# Tuning a minibinder against a Hymenobacter DUF4259 protein

The target is a DUF4259 domain-containing protein from Hymenobacter, or possibly one domain of it. Its binding site spans several helices and loops, mixing aromatic and acidic side chains with a proline-rich tail.

Target sequence: MQNPIPPPQYWTAEAAQWAAQQLGLRYHDGMQDWPWEVAETAGLAQYFCLYSQIDGHAAPARRIVVLELILEAASNGALTDAELQAVWPHIKALLDHDAEALATTVEYWCVWQAEEANLDEEAFRLSPFLREWWRTHYPLPPPTAPE

Starting binder, 94 residues: MSLAEKLASESVKEQAREVVEALRKSREPRDPQMAVLYAEDGTRLPARIFRYEDEDYRDEDGNPYYEYAFRFPGGRPGVLYEDEDGEIYFKRRQ

This is the structural model for those sequences.
């Protein structure tokens, strides 16, 4: 049975400030998309570790923003394709455990508006993996008709 | 029509302007905001919306002039920016 798409959940400024403090990352109110601005591939292990320390029931927004750090760090081009393939199962494990809380972020990273033929130009490196995961959990978001 | 061409359409820019007008009066600016815009062909275009302080401009009372950016998902599809005159521009990200 396929679950309905959960209500939207986003990270908050508080969650980003908290994560910045935990990881020793810069933060100021003028930053636009904080995870995109600060995530580094070298930090992946630290981000996974921090994620595991967060109580997802008490602080779901904190898990969401740390997932954003993970996705940015894995997708920014520093990993080879083989390294990305090796990291994916660890990301998938987080998604499997926290599917409801993380669904909004995964939907965004799937880039459903991009045509399959154009994914390497219009989507994230992780989008094919995330689309596959999404299809096993949720219906496609409307409208997603191909052109 | 490519995703970038859909984002640059006048219909999408007009929707973005309406969202900015609503946000200026109603929300805590520190949290990220989200909106769904629609291309002319019905394509759903989710955006994350950020307010930022314009470095160069202030209003008549000396307060910061805030602008909004709409970040769309994907590698480099681009951003819609509002400038100080209220015009919405599409800019491809590098």
């Amino acid at each position: 049975m396929q679950n309905p798409i959960p209500p939207p959940q986003y990270w908050t400024a508080e969650a980003a400030q908290w994560a910045a403090q935990q990881l020793g990352l810069r933060y100021h109110d003028g930053m636009q998309d904080w995870p995109w601005e600060v995530a580094e591939t070298a930090g992946l292990a630290q981000y996974f570790c921090l994620y595991s320390q967060i109580d997802g029931h008490a602080a779901p927004a904190r898990r969401i923003v740390v997932l954003e750090l993970i996705l940015e760090a894995a997708s920014n081009g520093a990993l080879t394709d083989a390294e990305l393939q090796a990291v994916w199962p660890h990301i998938k494990a987080l998604l499997d455990h926290d599917a409801e809380a993380l669904a909004t972020t995964v939907e965004y990273w799937c880039v459903w508006q991009a045509e399959e033929a154009n994914l390497d130009e219009e989507a994230f490196r992780l989008s094919p993996f995330l689309r596959e995961w999404w299809r096993t959990h949720y219906p496609l978001p409307p409208p997603t008709a191909p052109e | 029509m490519s995703l970038a061409e859909k984002l640059a359409s006048e219909s999408v820019k007009e929707q973005a302007r309406e969202v900015v007008e609503a946000l200026r009066k109603s929300r805590e600016p520190r949290d990220p905001q989200m909106a769904v815009l629609y291309a002319e062909d019905g394509t759903r275009l989710p955006a994350r919306i950020f307010r930022y302080e314009d470095e160069d401009y202030r209003d008549e009372d000396g307060n910061p002039y805030y602008e909004y950016a709409f970040r769309f998902p994907g590698g480099r599809p681009g951003v819609l920016y509002e400038d100080e005159d209220g015009e919405i521009y599409f800019k491809r990200r590098q």

Every structure and outcome here was predicted by a model, and none was measured in an assay. Each step substituted binder residues in the incumbent, the best design so far, and compared the variant with it.

## Step 1

Y38->R + R48->Y + R93->G scored far below the incumbent, the starting design. The variant could not be placed reliably on the target. Binder R48, on strand 2, had formed a salt bridge with target E68 and packed against target Y108, while binder R93 had rested on target W36 and binder Y38 had grazed the tail. Losing the salt bridge may have mattered, but the three effects could not be separated.

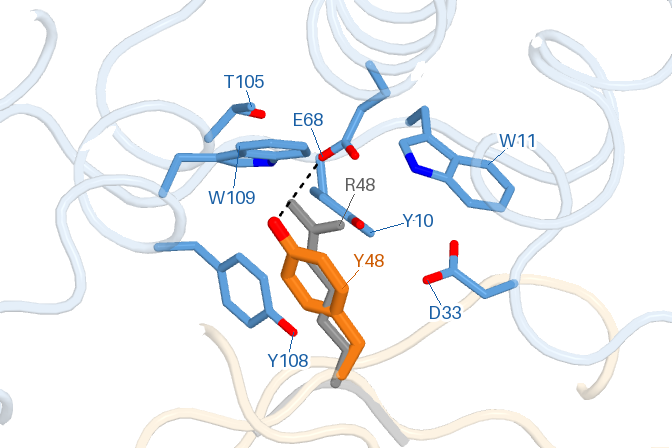
R48->Y, with the old side chain in gray, the new one in orange, and target residues including E68 and Y108 in blue. Each close-up shows one of several predicted models, with close polar atoms joined by dashes; the text counts only contacts that most of the models share.

## Step 2

L3->V + P73->Y scored below the incumbent. In binder helix 1, the shorter valine kept target Q113 but lost packing and a backbone hydrogen bond with target E122. The binder's loop proline had nestled against target Y108, V111 and F124. Tyrosine kept V111, reached Q113 and made a backbone hydrogen bond to Y108, but gave up packing on both aromatic rings, which may have suited the compact proline better.

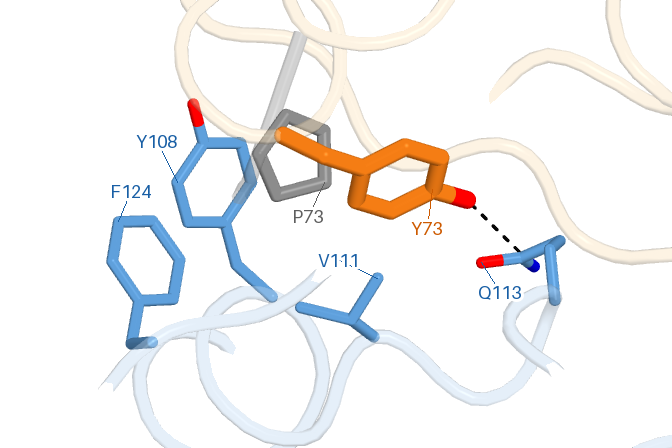
P73->Y beside target Y108, V111, Q113 and F124.

## Step 3

With R44->K + R48->E, the design scored far below the incumbent and had no dependable pose. Both strand 2 arginines had formed salt bridges, binder R44 with target E107 and binder R48 with target E68. Lysine preserved the positive charge, whereas glutamate reversed it near an acid, making repulsion a plausible cause.

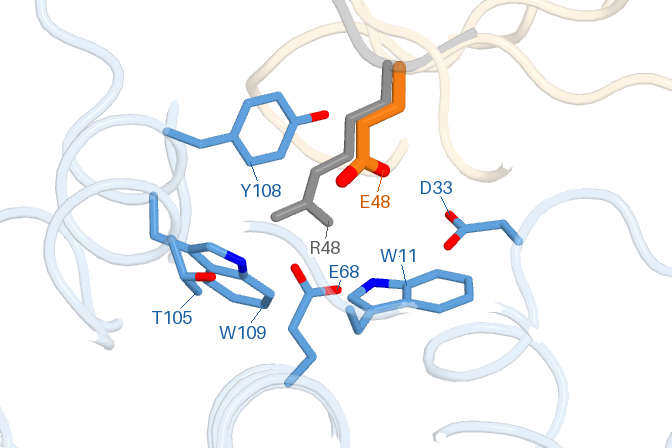
R48->E near target D33, E68 and Y108.

## Step 4

R30->Y + R44->I + A69->T scored below the incumbent. The binder's loop residue 30 lost its salt bridge to target D29. Isoleucine 44 gave up the bridge to target E107, though it lay along the target's tail from P142 to A145, and threonine 69 packed on target Q32. The added packing apparently did not repay two lost charge pairs.

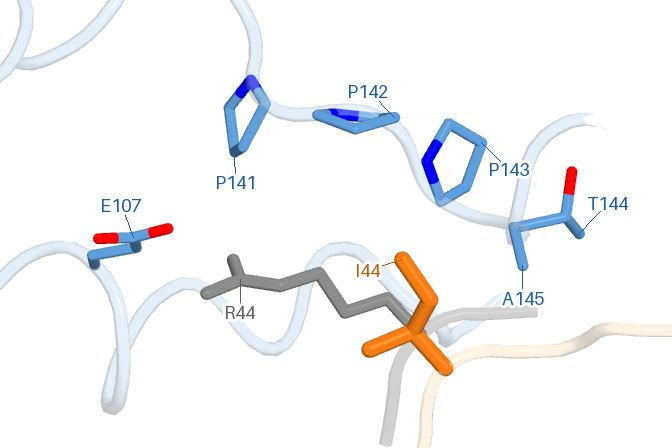
R44->I with target E107 and the tail from P141 to A145.

## Step 5

The pair R30->A + D41->L scored far below the incumbent. No trustworthy pose emerged. Alanine could not replace the salt bridge from binder R30 to target D29. Binder D41 had made no lasting target contact, but a hydrophobic leucine there might have disturbed its loop.

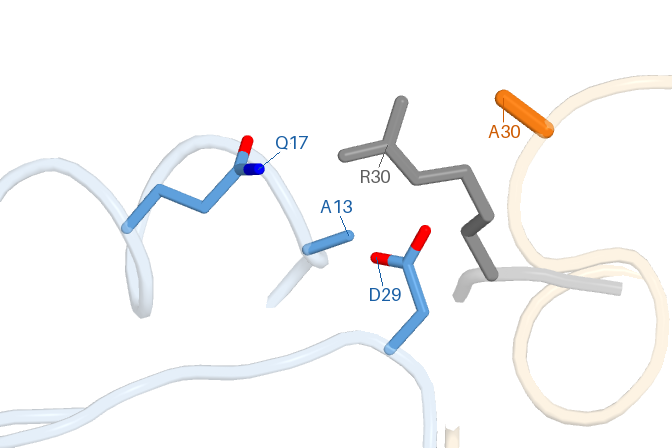
R30->A laid onto the earlier design's pose, near target A13, Q17 and D29.

## Step 6

D41->N + R48->L scored below the incumbent. Binder residue 41 still made no consistent contact. Leucine 48 packed against target Y10 and Y108 but could not pair with target E68, and binder P73 lost touch with target F124. This suggested that a nonpolar side chain could satisfy the nearby rings while doing only part of arginine's job.

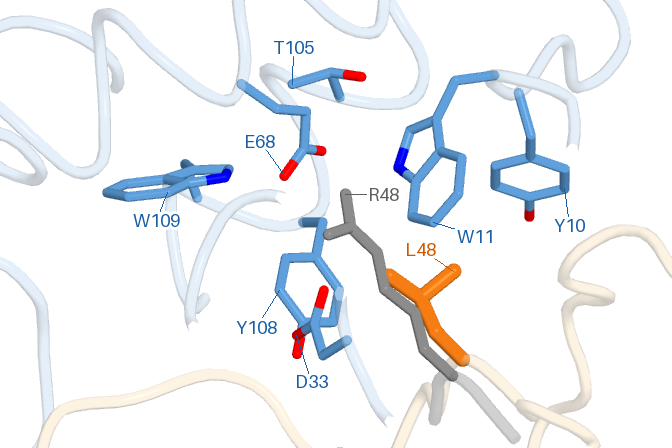
R48->L among target Y10, E68 and Y108.

## Step 7

On its own, Y38->P scored far below the incumbent. The model found no convincing pose, although binder Y38 had only brushed target P143. So small a contact did not explain the result. Proline lacks a backbone amide hydrogen and may have disrupted binder strand 1, while losing the ring may also have loosened the fold.

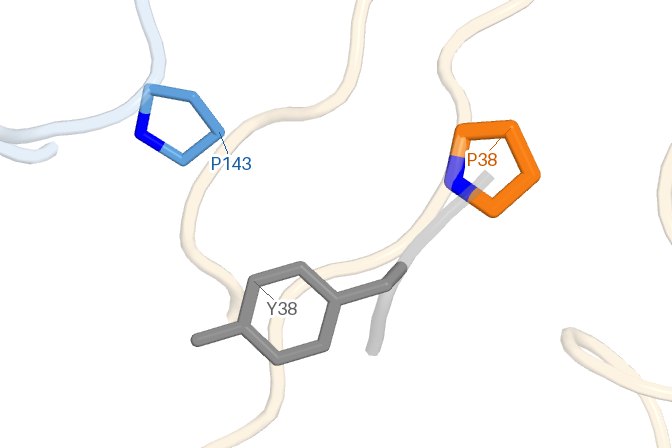
Y38->P laid onto the earlier design's pose, beside target P143.

## Step 8

P32->F + R48->N scored far below the incumbent. Again the pose was unreliable. Binder P32 had sat against target W11 and T12, where phenylalanine may have been too bulky. At binder position 48, the short, neutral asparagine could not form the salt bridge to target E68. Either change could have been responsible.

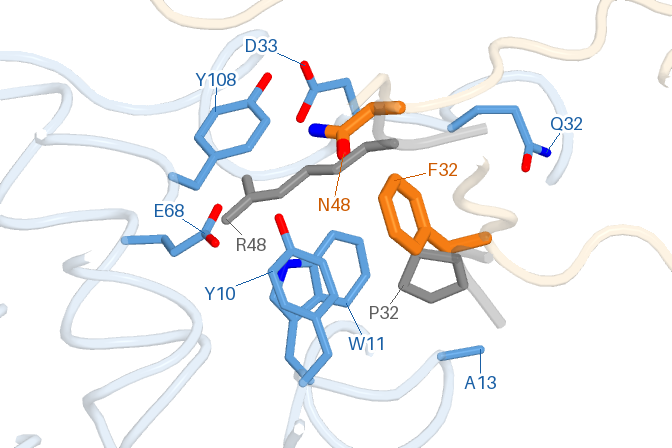
P32->F + R48->N near target Y10, W11, E68 and Y108.

## Step 9

P46->M scored above the incumbent and replaced it. The proline, on binder strand 2, had only skimmed target Y108 and Q113. Methionine packed against target E107 and Y108 and made a backbone hydrogen bond to target Q113. Its long, flexible side chain probably filled space that proline could not reach, and removing a proline may also have eased the strand.

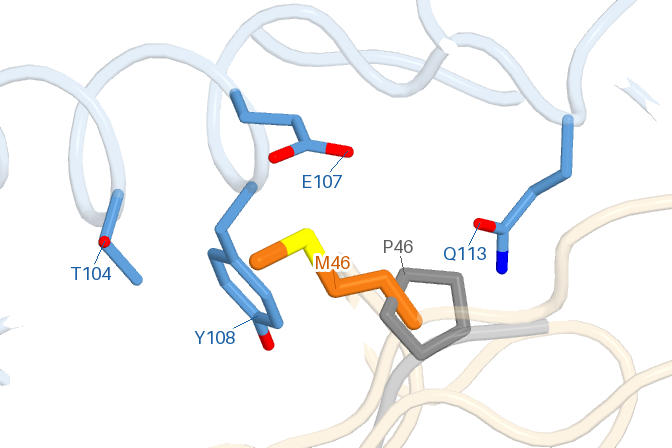
P46->M against target T104, E107, Y108 and Q113.

## Step 10

T43->K + Y52->V + P77->V scored below the new incumbent. Binder lysine 43 packed on target Q113 and formed a salt bridge with target E115, and binder valine 77 met target E122. However, valine 52 weakened the contact with target Q32, and binder M46 and P73 lost their interactions with target Q113. A new salt bridge was thus no guarantee of progress.

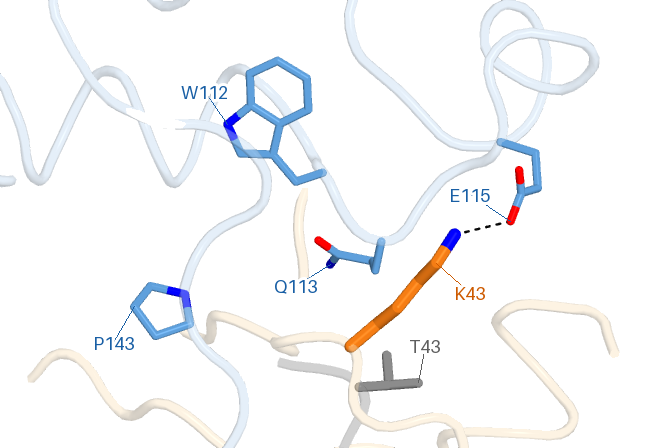
T43->K with target W112, Q113, E115 and P143.

## Step 11

Q33->A + P77->V + G78->E scored above the incumbent, and all three substitutions were carried forward. The contacts did not explain why. Binder residue 33 only grazed target Y10 before and after, and strand 4 residues 77 and 78 had no persistent partners. Some interactions even disappeared, including binder M46's hydrogen bond to target Q113. The benefit may have arisen within the binder's fold.

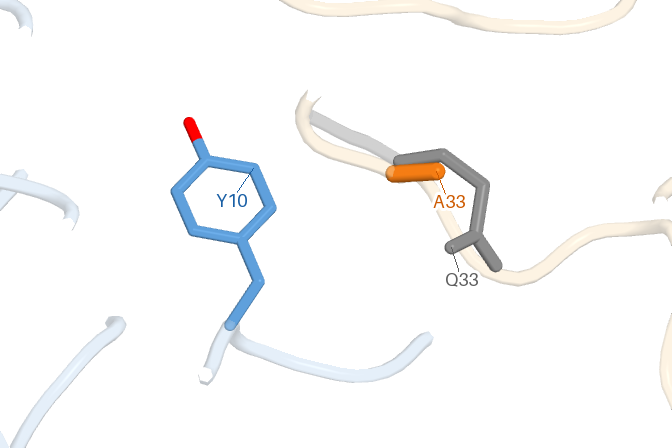
Q33->A beside target Y10.

## Step 12

T43->S scored about level with the incumbent, which stayed. In this design, binder T43 had packed on target Q113, whereas serine merely brushed target P142 and P143. The threonine's methyl group and its Q113 contact therefore seemed to contribute little.

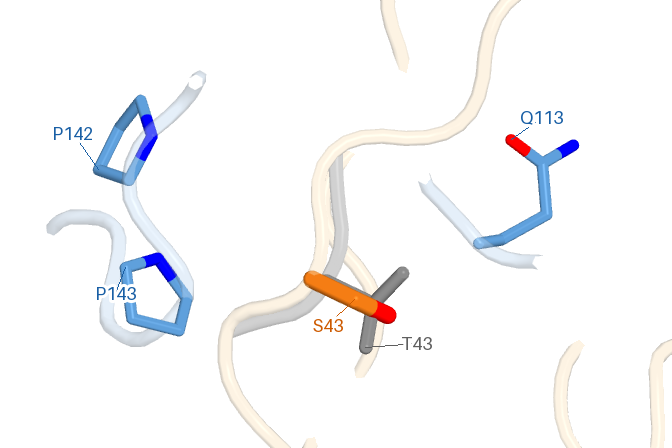
T43->S near target Q113, P142 and P143.

## Step 13

I49->V + Y52->V scored above the incumbent and took its place. Binder residue 49 had no stable target contact in either form, and residue 52 packed on target Q32 as both tyrosine and valine, so the contacts left the gain unexplained. Valine suits β-strands and might have steadied strand 2. Y52->V had also been part of the lower-scoring step 10, so its own contribution remained uncertain.

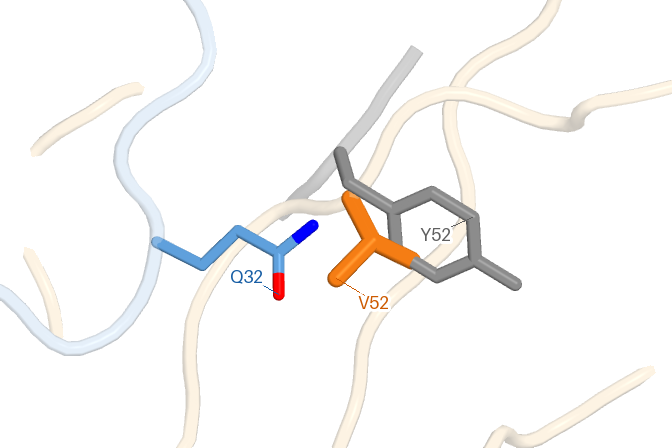
Y52->V next to target Q32.

## Step 14

R71->F scored roughly even with the incumbent and was not kept. On binder strand 3, arginine had formed a salt bridge with target D33 and packed on target W36. Phenylalanine lost both but packed on target Q32 and retained the backbone hydrogen bond to target Y108. Binder F50 also gained contact with target W11, so new interactions may have offset the losses.

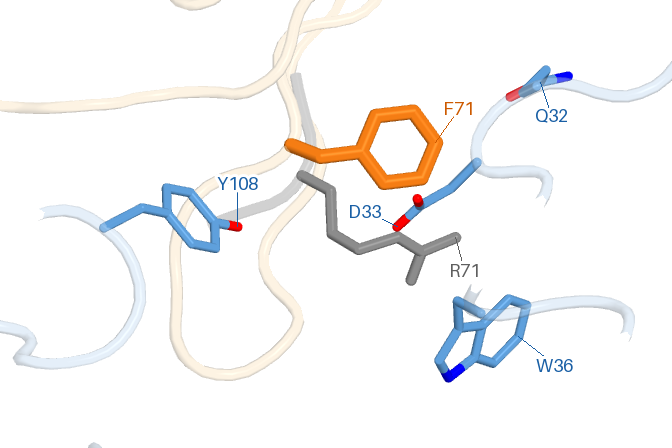
R71->F among target Q32, D33, W36 and Y108.

## Step 15

M46->Y + A47->V scored far below the incumbent. Binder tyrosine 46 packed on and hydrogen-bonded to target E107 but lost methionine's packing on target Y108. Valine 47 lost alanine's light touch on the same ring, and binder R71 lost its backbone hydrogen bond there. The bulkier pair probably pushed the binder's sheet off Y108.

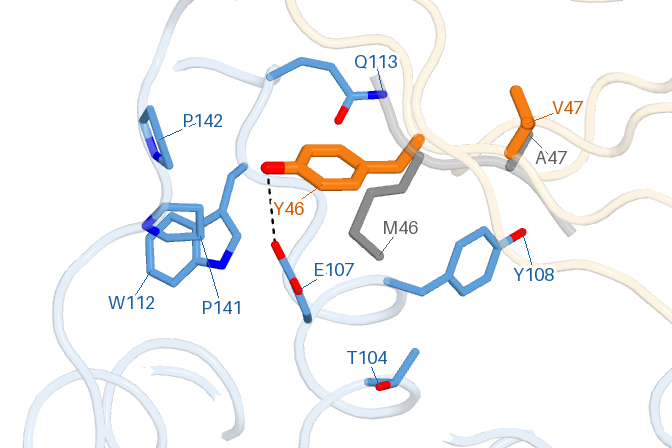
M46->Y + A47->V near target E107, Y108 and Q113.

## Step 16

A33->G + F72->Y scored below the incumbent. Binder residue 33 still only grazed target Y10, and residue 72 still only grazed target Y108, so the contacts offered no clear cause. Glycine may have loosened strand 1, or the added hydroxyl may have fitted poorly within the binder.

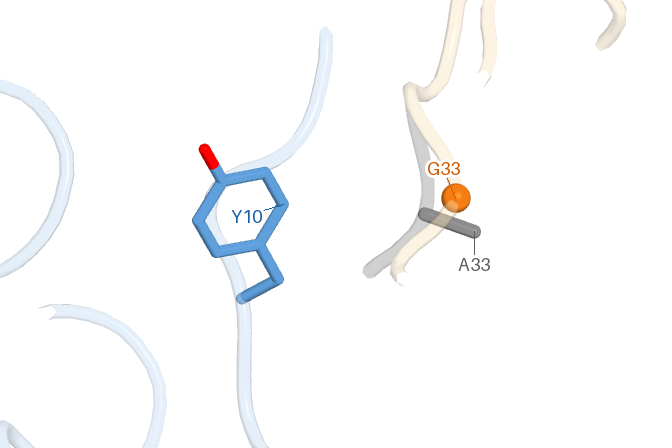
A33->G beside target Y10.

## The resulting design

The best design came from step 13 and carried Q33->A + P46->M + I49->V + Y52->V + P77->V + G78->E. It scored far above the start, with a confidently predicted interface.

Final sequence: MSLAEKLASESVKEQAREVVEALRKSREPRDPAMAVLYAEDGTRLMARVFRVEDEDYRDEDGNPYYEYAFRFPGGRVEVLYEDEDGEIYFKRRQ

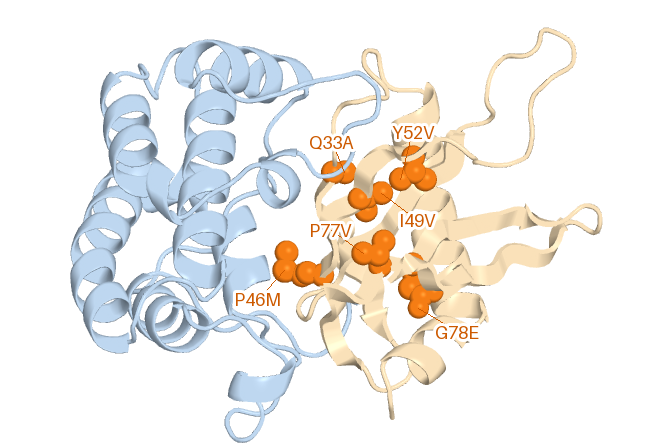
The whole final complex, with the target pale blue, the binder pale orange, and side chains that differ from the start as orange spheres.

## What the predictions favored

The modelled interface centred on target Y108, contacted by binder M34, M46, R48, R71 and P73. The predictions favored flexible, nonpolar methionine at position 46, the only isolated gain. They also favored keeping the compact binder prolines, P32 against target Y10, W11 and T12, and P73 against target V111 and F124.

Target acids were best met by arginines: binder R30 with D29, R44 with E107, and R48 with D33, E68 and E72. Every variant that replaced one of these scored lower, although each carried other substitutions too. Binder position 71 tolerated phenylalanine, position 43 tolerated serine, and valine sufficed at position 52.

The predictions argued against proline at binder position 38 and, less conclusively, against an acid at 48, large rings at 32 or 73, and added bulk at 46 and 47 that sacrificed contact with target Y108.